Reading a minibinder's interface with FliJ

A lone tryptophan stands out on a helical face of Microvirga flagellar FliJ, the target here, beside a strip of leucines and isoleucine bordered by charged side chains. The binder is a helical minibinder of 93 residues.

Target sequence: MEHRLDKTKRLLKLQRQLHDIEKWKLARLQQKAVELQEAQSSLIGILNDDETLYGLFLEARAKRLQQLAAEEAQVKELQERQSEIALDRGKKVKRMERAVDRLRIEHRRDAERGDYLRLLDVLTARKDASLP

Starting binder: DDDDDIWDYLKKKAKDSIKKIKKKNKDHNPKIVDKLLKIYMAVLSELHDAEDDDPDIGSWLLDILGDVLSILGFFLDEDDLEALAEMFDYYLD

This is the structural model for those sequences.
């Protein structure tokens, strides 16, 4: 009984660690999406600032912008999948937390019943020793 | 007696394989791979110690193991994953 509570607590710790890893993967994808958006915005700003030189390099910069947009689309798809995975892990953590809470209540009730029974044994022994 | 000797052997073999995997992955998110491998070893240890008749704990341990291996598949090649999978075949009879 007490071993079941302790094991379930250790499992909860492992589930929380896995959840942290899934959230880290999501945060990495989110940061990569931000970096790609910033690279696209920077490139668009350069294209707007000086039209006299861009005739020679316009095709290469337009191709680069297309590559960044395609890479961003791929990262956003991965980000959506990872968000669902992280949400599902959070649900597993919550279920395990509820299991620990139920086991904690049961363990406390068992301990209190045992304490009560030990108290009764002491009081019975004390009365027996007092009786003629 | 035979169970404790087998566990000691598997634990040593697992530690050696994990050292090799960590060396292979020094440049590929080494902190995350190390954390995942520690979780894997913790699950194996709990499976070895789970001689209770509690099917919920056993089921939860196997779910965690599958999840750890699935995430490790993102980082490790097939040879390294097979090495880890072989270490728990003792519990998958």
């Amino acid at each position: 009984m007490e071993h079941r509570l302790d094991k379930t607590k250790r499992l909860l710790k492992l589930q929380r660690q896995l959840h942290d890893i899934e959230k880290w993967k999501l945060a990495r994808l989110q940061q990569k999406a931000v970096e790609l958006q910033e690279a696209q915005s920077s490139l668009i700003g350069i294209l707007n600032d000086d039209e006299t030189l861009y005739g020679l390099f316009l095709e290469a910069r337009a191709k680069r912008l297309q590559q960044l947009a395609a890479e961003e689309a791929q990262v956003k798809e991965l980000q959506e999948r990872q968000s669902e995975i992280a949400l599902d892990r959070g649900k597993k953590v919550k279920r395990m937390e509820r299991a620990v809470d139920r086991l904690r209540i049961e363990h406390r009730r068992d301990a209190e019943r045992g304490d009560y029974l030990r108290l009764l044994d002491v009081l019975t022994a004390r009365k027996d020793a007092s009786l003629p | 007696d035979d169970d404790d000797d087998i566990w000691d052997y598997l634990k040593k073999k697992a530690k050696d394989s994990i050292k090799k995997i960590k060396k292979k992955n020094k440049d590929h998110n080494p902190k995350i791979v190390d954390k995942l491998l520690k979780i894997y070893m913790a699950v194996l240890s709990e499976l070895h110690d789970a001689e209770d008749d509690d099917p919920d704990i056993g089921s939860w341990l196997l779910d965690i193991l599958g999840d750890v291996l699935s995430i490790l598949g993102f980082f490790l090649d097939e040879d390294d994953l097979e090495a880890l999978a072989e270490m728990f075949d003792y519990y998958l009879d």

All structures and binding outcomes here come from computer prediction, not measurement. The starting binder lays its second and third helices along target Leu11, Leu14, Leu18 and Ile21, reaching Trp24 at one end and Arg4 at the other. Every mutation is in the binder, and each mutant is compared with the reference, the best design so far.

If we change leucine 36 to aspartate, do we lose affinity? Prediction: yes, affinity falls. Leu36, in the second helix, rests against target Ile21, whereas the mutant cannot be placed reliably on the target. A charged carboxylate is probably a poor partner for that hydrocarbon surface. The starting design remains the reference.

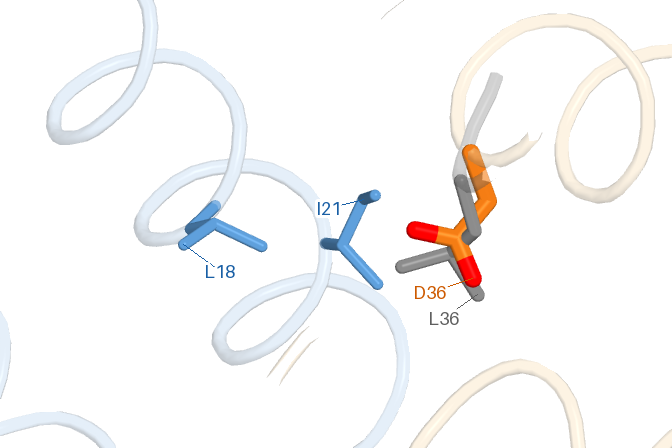
Leucine 36 to aspartate near target Leu18 and Ile21, with the old side chain gray, the new one orange and target residues blue. Dashes in these pictures mark polar contacts in a single prediction; a bond that most other predictions lack is treated as absent in the text.

With isoleucine 39 to tyrosine, glutamate 51 to leucine and phenylalanine 74 to leucine, is the complex more or less stable? Prediction: less stable. Second-helix Ile39 nestles among target Leu14, Gln17 and Leu18, while loop residue Glu51 and third-helix Phe74 make no lasting contact. No dependable binding mode emerges. Tyrosine may be too bulky, but its effect is not isolated.

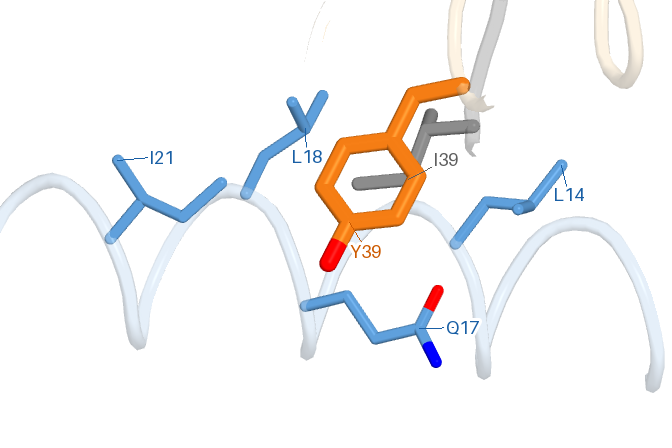
Isoleucine 39 to tyrosine, with target Leu14, Gln17, Leu18 and Ile21.

Rank glutamate 46 to arginine against the reference: which binds more strongly? Prediction: the reference. Glu46, in the second helix, forms a salt bridge with target Arg10. Reversing the charge plausibly turns attraction into repulsion, and the mutant's placement becomes uncertain.

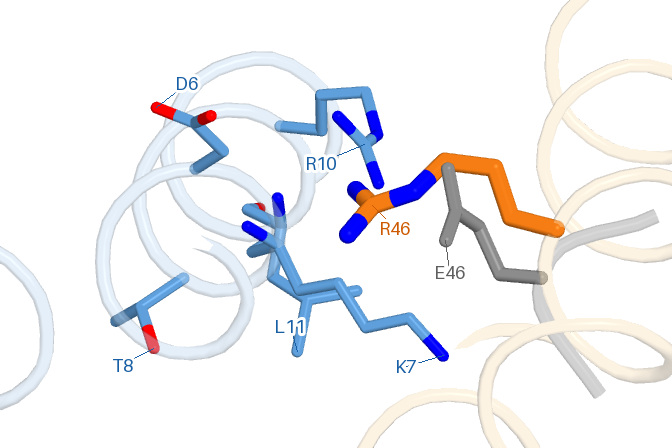
Glutamate 46 to arginine, overlaid on the earlier pose, with target Lys7, Arg10 and Leu11.

Would you expect glutamate 46 to proline, aspartate 49 to glutamate and isoleucine 71 to methionine to destabilise the complex? Prediction: yes, it is likely destabilised. In the reference, Glu46 pairs with target Arg10, nearby Asp49 has a backbone hydrogen bond with target Lys7, and third-helix Ile71 touches target Glu22. The mutant finds no convincing pose. Proline removes a charge and can kink a helix, making it a suspect, though any of the mutations could contribute.

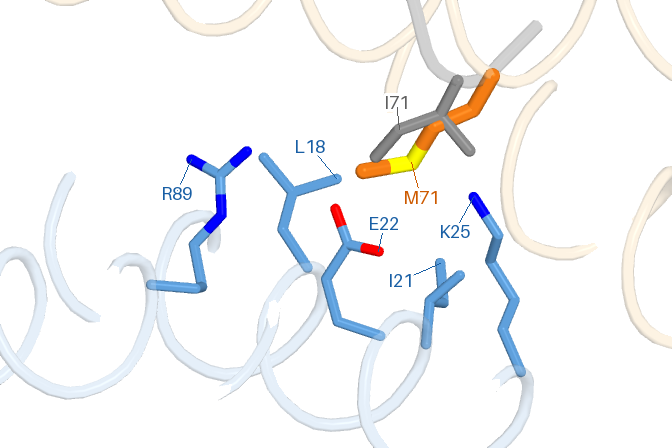
Isoleucine 71 to methionine, with target Ile21, Glu22 and Lys25.

Could valine 43 to leucine cost the binder some grip? Prediction: no, the grip stays about the same. Val43, in the second helix, only grazes target Leu14, and the longer leucine settles against it. The added hydrophobic contact brings no clear advantage, so valine stays.

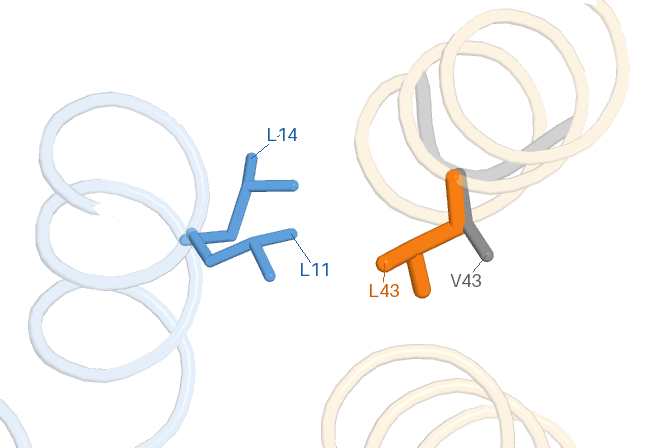
Valine 43 to leucine, with target Leu11 and Leu14.

What is the verdict on isoleucine 32 to proline, isoleucine 39 to valine and aspartate 52 to lysine? Prediction: detrimental. Ile32, early in the second helix, leans on target Ile21 and Trp24, Ile39 covers target Leu14, Gln17 and Leu18, and loop residue Asp52 has no regular partner. The mutant's position is unresolved. Smaller side chains may cover the hydrophobic strip less well, but the blame cannot be apportioned.

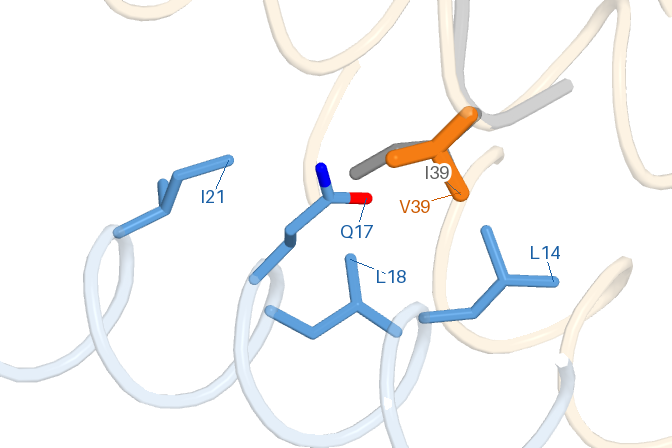
Isoleucine 39 to valine, with target Leu14, Gln17, Leu18 and Ile21.

If we change aspartate 54 to glutamate, do we lose affinity? Prediction: no, affinity is roughly kept. From the loop between the second and third helices, Asp54 forms a salt bridge with target Arg4. Glutamate pairs with target Lys7 instead, apparently an even trade, and the reference stands.

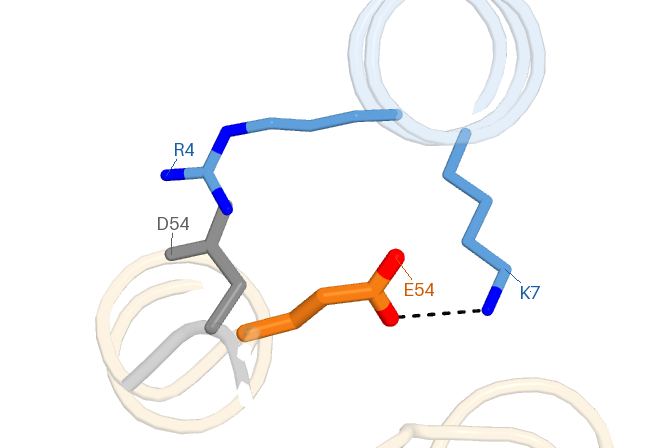
Aspartate 54 to glutamate, with target Arg4 and Lys7.

If leucine 47 to glycine goes into the binder, is the complex more or less stable? Prediction: much more stable. Neither residue at this second-helix position holds a contact with the target. Elsewhere, binder Glu46 gains packing with target Leu11, and binder Asp63 engages target Arg89 through a salt bridge and touches Lys92. Binder Ile57 and Ile64 lose target Arg4 and Gln15, respectively. Removing the side chain may let the helices settle differently, although the contacts do not establish why the gain is so large. This mutant becomes the reference.

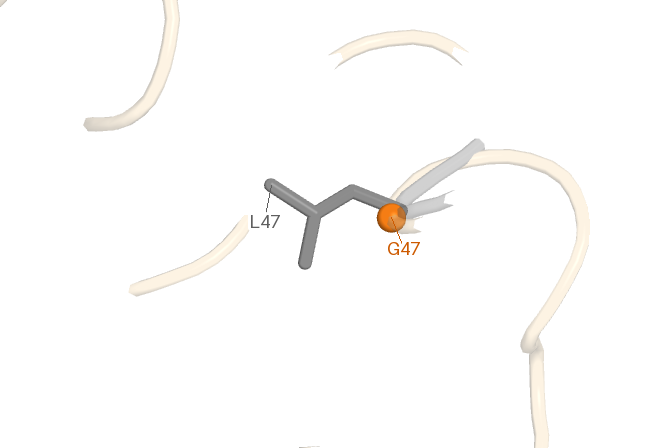
Leucine 47 to glycine, with no target residue near enough to draw.

Rank glutamate 46 to tyrosine against this reference: which binds more strongly? Prediction: the reference, by far. Glu46 now forms salt bridges with target Lys7 and Arg10, shares a backbone hydrogen bond with Lys7 and lies against Leu11. With tyrosine, no reliable pose appears. As with arginine and proline here, losing the negative charge is a likely cause.

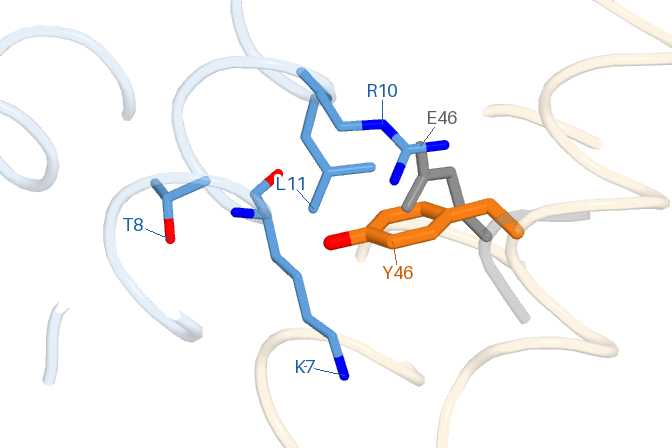
Glutamate 46 to tyrosine, with target Lys7, Thr8, Arg10 and Leu11.

Would you expect aspartate 67 to glutamate to destabilise the complex? Prediction: no, stability likely stays similar. Third-helix Asp67 forms a salt bridge with target Arg89 while lying near the like-charged target Glu22. Glutamate loses the bridge but touches target Leu18, Glu22 and Arg89, and binder Ile39 and Ile64 give up some leucine contacts. The changes seem to cancel, and aspartate stays.

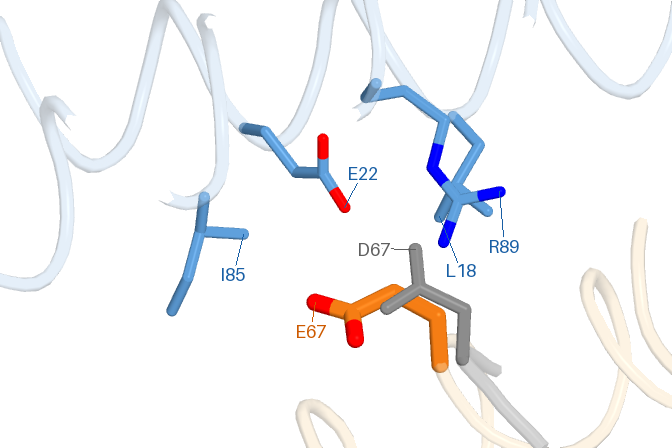
Aspartate 67 to glutamate, with target Leu18, Glu22, Ile85 and Arg89.

Could lysine 35 to valine, aspartate 67 to leucine and isoleucine 71 to methionine cost the binder some grip? Prediction: yes, the grip loosens greatly. Second-helix Lys35 lies along target Gln17 and Ile21, Asp67 pairs with target Arg89, and Ile71 meets target Ile21 and Glu22. The mutant has no trustworthy placement. Valine's shorter reach or the missing charge beside Arg89 could matter, but neither is tested separately.

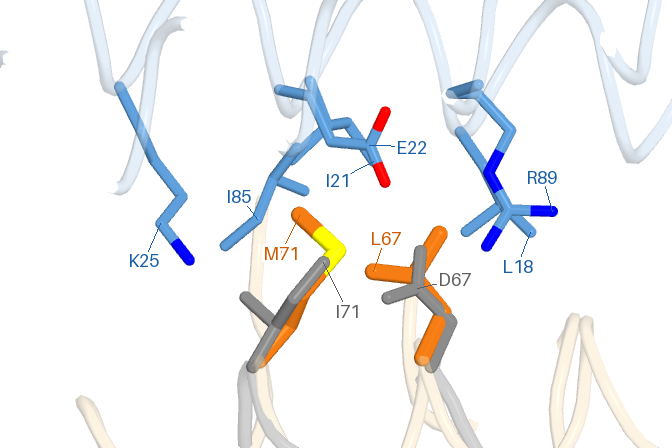
Aspartate 67 to leucine and isoleucine 71 to methionine, with target Leu18, Ile21, Glu22 and Arg89.

What is the verdict on alanine 50 to glutamate? Prediction: neutral. Neither side chain at this loop position keeps in touch with the target, so the added charge presumably has little to act on. The reference is unchanged.

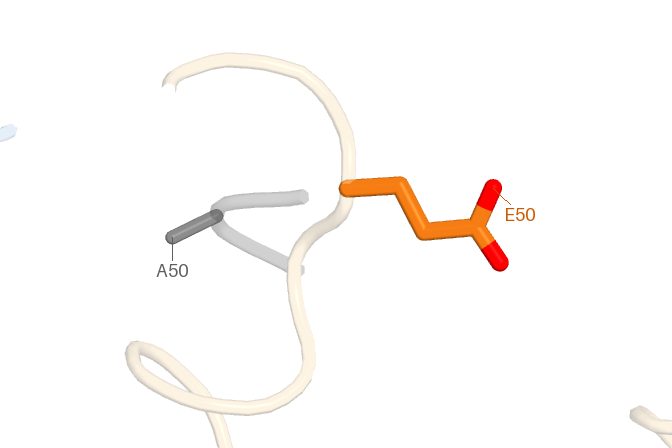
Alanine 50 to glutamate, with the old binder overlaid on the new pose and no target residue close enough to draw.

If we change isoleucine 71 to serine, do we lose affinity? Prediction: no, we gain it. Ile71 presses against target Ile21 and Glu22, whereas serine hydrogen-bonds to target Glu22 and Lys25. Binder Phe75 also reaches that lysine and binder Ile39 regains target Gln17, although binder Asp63 loses target Arg89 and Lys92. A small hydroxyl group seems to suit this charged border better than a hydrocarbon branch. The mutant becomes the reference, carrying Gly47 and Ser71.

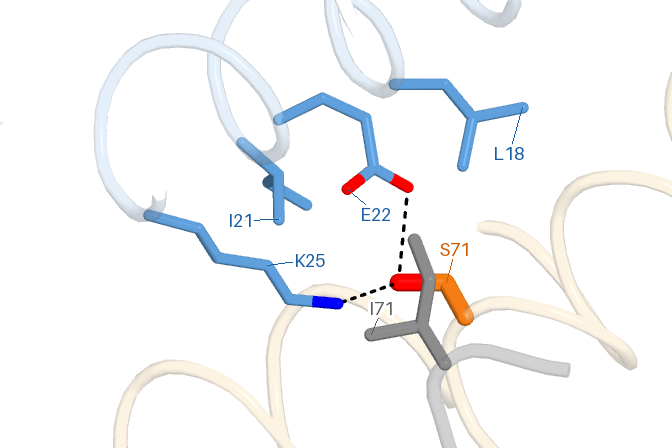
Isoleucine 71 to serine, with target Leu18, Ile21, Glu22 and Lys25.

With tyrosine 9 to glutamate, asparagine 29 to aspartate and alanine 42 to lysine, is the complex more or less stable? Prediction: about equally stable. Position 9, in the first helix, stays clear of the target. Loop residue Asn29 brushes target Trp24, while aspartate sits against it and adds a salt bridge to target Arg28. Second-helix position 42 touches target Leu14 as either residue. Individual effects may be small or may offset one another, and none of these mutations is kept.

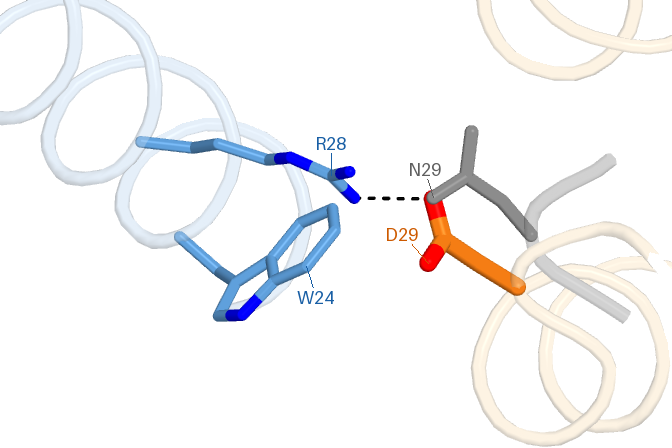
Asparagine 29 to aspartate, with target Trp24 and Arg28.

Rank serine 70 to glutamate against the reference: which binds more strongly? Prediction: neither, as they look equivalent. Third-helix Ser70 scarcely reaches target Arg89. Glutamate forms a salt bridge with it, but binder Phe75 loses target Lys25, perhaps cancelling the benefit. The reference stands.

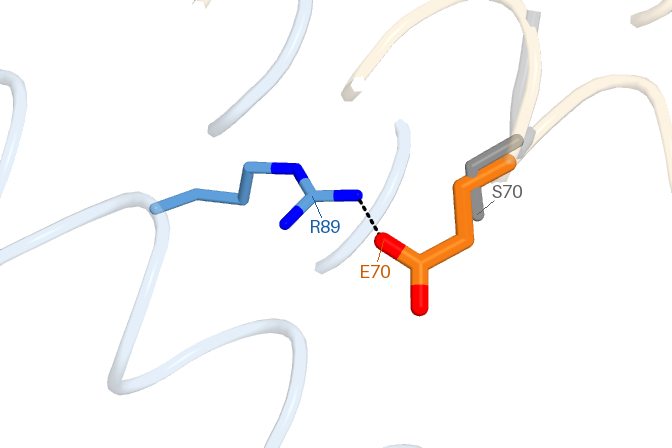
Serine 70 to glutamate, with target Arg89.

Would you expect leucine 61 to tryptophan, isoleucine 64 to methionine and aspartate 67 to tyrosine to destabilise the complex? Prediction: yes, severely. All lie in the third helix. Leu61 touches target Leu11, a contact tryptophan fails to keep. Methionine extends Ile64's contacts with target Leu11 and Leu14 to Gln15 and Leu18. Tyrosine trades Asp67's salt bridges with target Arg89 and Lys92 for packing and a hydrogen bond to target Glu22. Binder Ser71 and Phe75 also lose their links to target Lys25. The added bulk may disturb the helix's fit, with no single culprit identifiable.

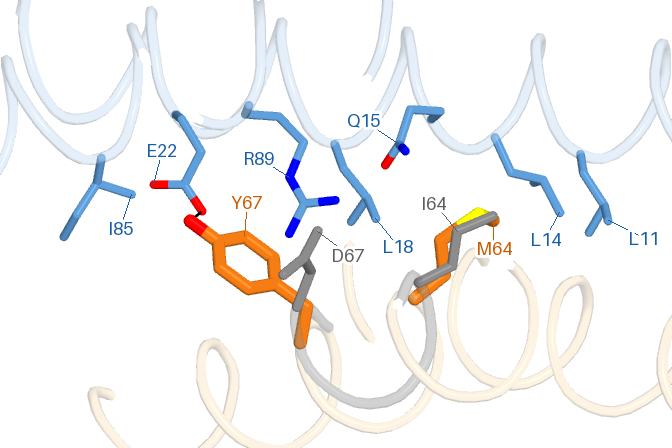
Aspartate 67 to tyrosine and isoleucine 64 to methionine, with target Leu11, Leu14, Leu18, Glu22 and Arg89.

Could alanine 42 to lysine, on its own, cost the binder some grip? Prediction: yes, the grip loosens. Ala42 fits against target Leu14, but here lysine makes no sustained contact. A long, charged side chain may suit this spot poorly. Since it kept the contact in the earlier, neutral combination, its cost seems to depend on the accompanying mutations.

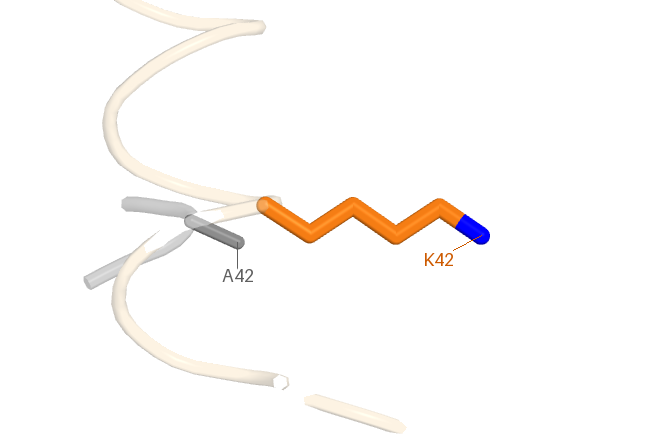
Alanine 42 to lysine, with the old binder overlaid on the new pose and no target residue close enough to draw.

What is the verdict on isoleucine 39 to leucine, aspartate 49 to tyrosine and leucine 61 to valine? Prediction: strongly detrimental. At 39, leucine retains target Leu14 and Leu18 but loses Gln17. Tyrosine at 49, like aspartate, only skims target Lys7, and also grazes target His3. Valine keeps position 61 against target Leu11. Binder Ser71 loses its hydrogen bond to target Glu22, while some packing appears elsewhere. These modest shifts do not readily explain so large a drop.

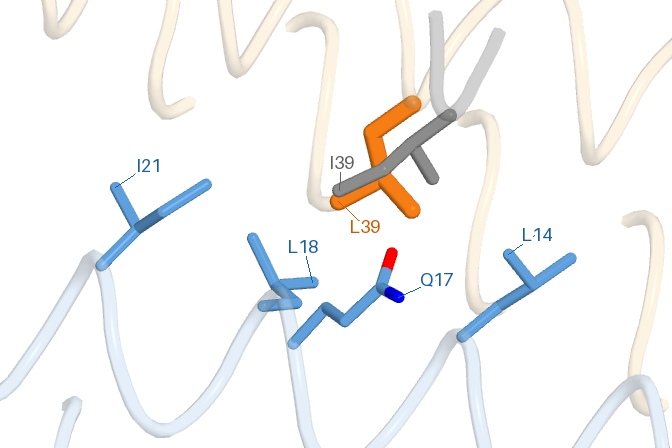
Isoleucine 39 to leucine, with target Leu14, Gln17, Leu18 and Ile21.

If we change isoleucine 32 to proline, serine 70 to glutamate and phenylalanine 74 to aspartate, do we lose affinity? Prediction: no, we gain it. Proline preserves Ile32's contact with target Trp24, and such a residue is often tolerated near a helix's start. Glu70 again pairs with target Arg89. In place of the unengaged Phe74, aspartate forms a salt bridge with target Lys25. Glu70 alone was neutral, so the gain probably needs at least one of the others, though neither is isolated. All are carried forward.

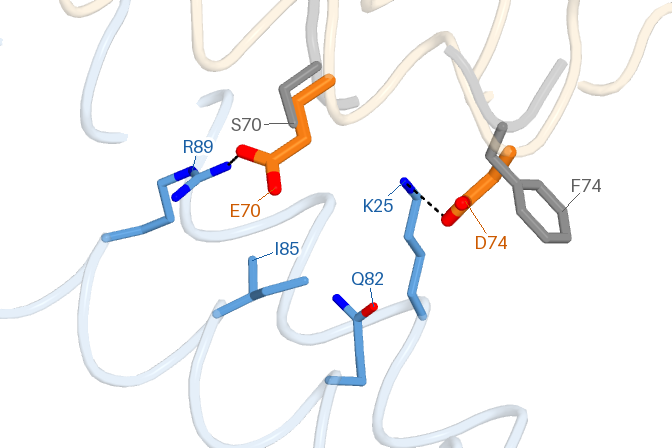
Phenylalanine 74 to aspartate and serine 70 to glutamate, with target Lys25, Gln82, Ile85 and Arg89.

This mutant is the best design overall. With Pro32, Gly47, Glu70, Ser71 and Asp74, it has a confidently modelled interface and is predicted to bind far better than the starting design.

Final binder: DDDDDIWDYLKKKAKDSIKKIKKKNKDHNPKPVDKLLKIYMAVLSEGHDAEDDDPDIGSWLLDILGDVLESLGDFLDEDDLEALAEMFDYYLD

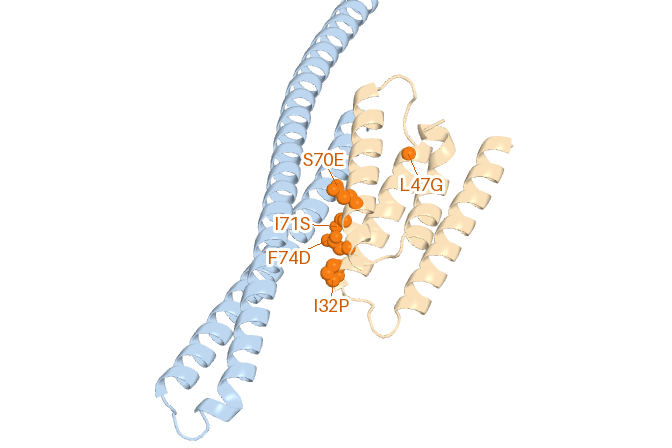
The whole final complex, with the target pale blue, the binder pale orange and side chains that differ from the start as orange spheres.

For this target, the predictions favor a hydrophobic centre bordered by acidic and small polar residues. Binder Leu36, Ile39, Ala42, Leu61, Ile64 and Val68 cover the strip of target Leu11, Leu14, Leu18 and Ile21. Binder Pro32 meets target Trp24, and binder Trp60, never varied, spans target Thr8, Leu11, Met96 and Ala99.

Around that centre, the clearest preference is for binder Glu46 facing target Lys7 and Arg10. Binder Asp54 pairs with target Arg4, and binder Asp63, Asp67 and Glu70 serve target Arg89 and Lys92. Target Glu22 and Lys25 favor a small hydrogen-bonding serine at binder position 71, with Asp74 also meeting the lysine. Glycine at binder position 47 gives the largest predicted step without a contact of its own.

The predictions argue against aspartate at binder position 36, lysine alone at 42 and losing the acid at 46. More tentatively, because the evidence comes from combined mutations, they discourage replacing binder Ile39 or Leu61, or putting an uncharged, bulky side chain at 67. An extra contact or salt bridge does not by itself ensure stronger predicted binding.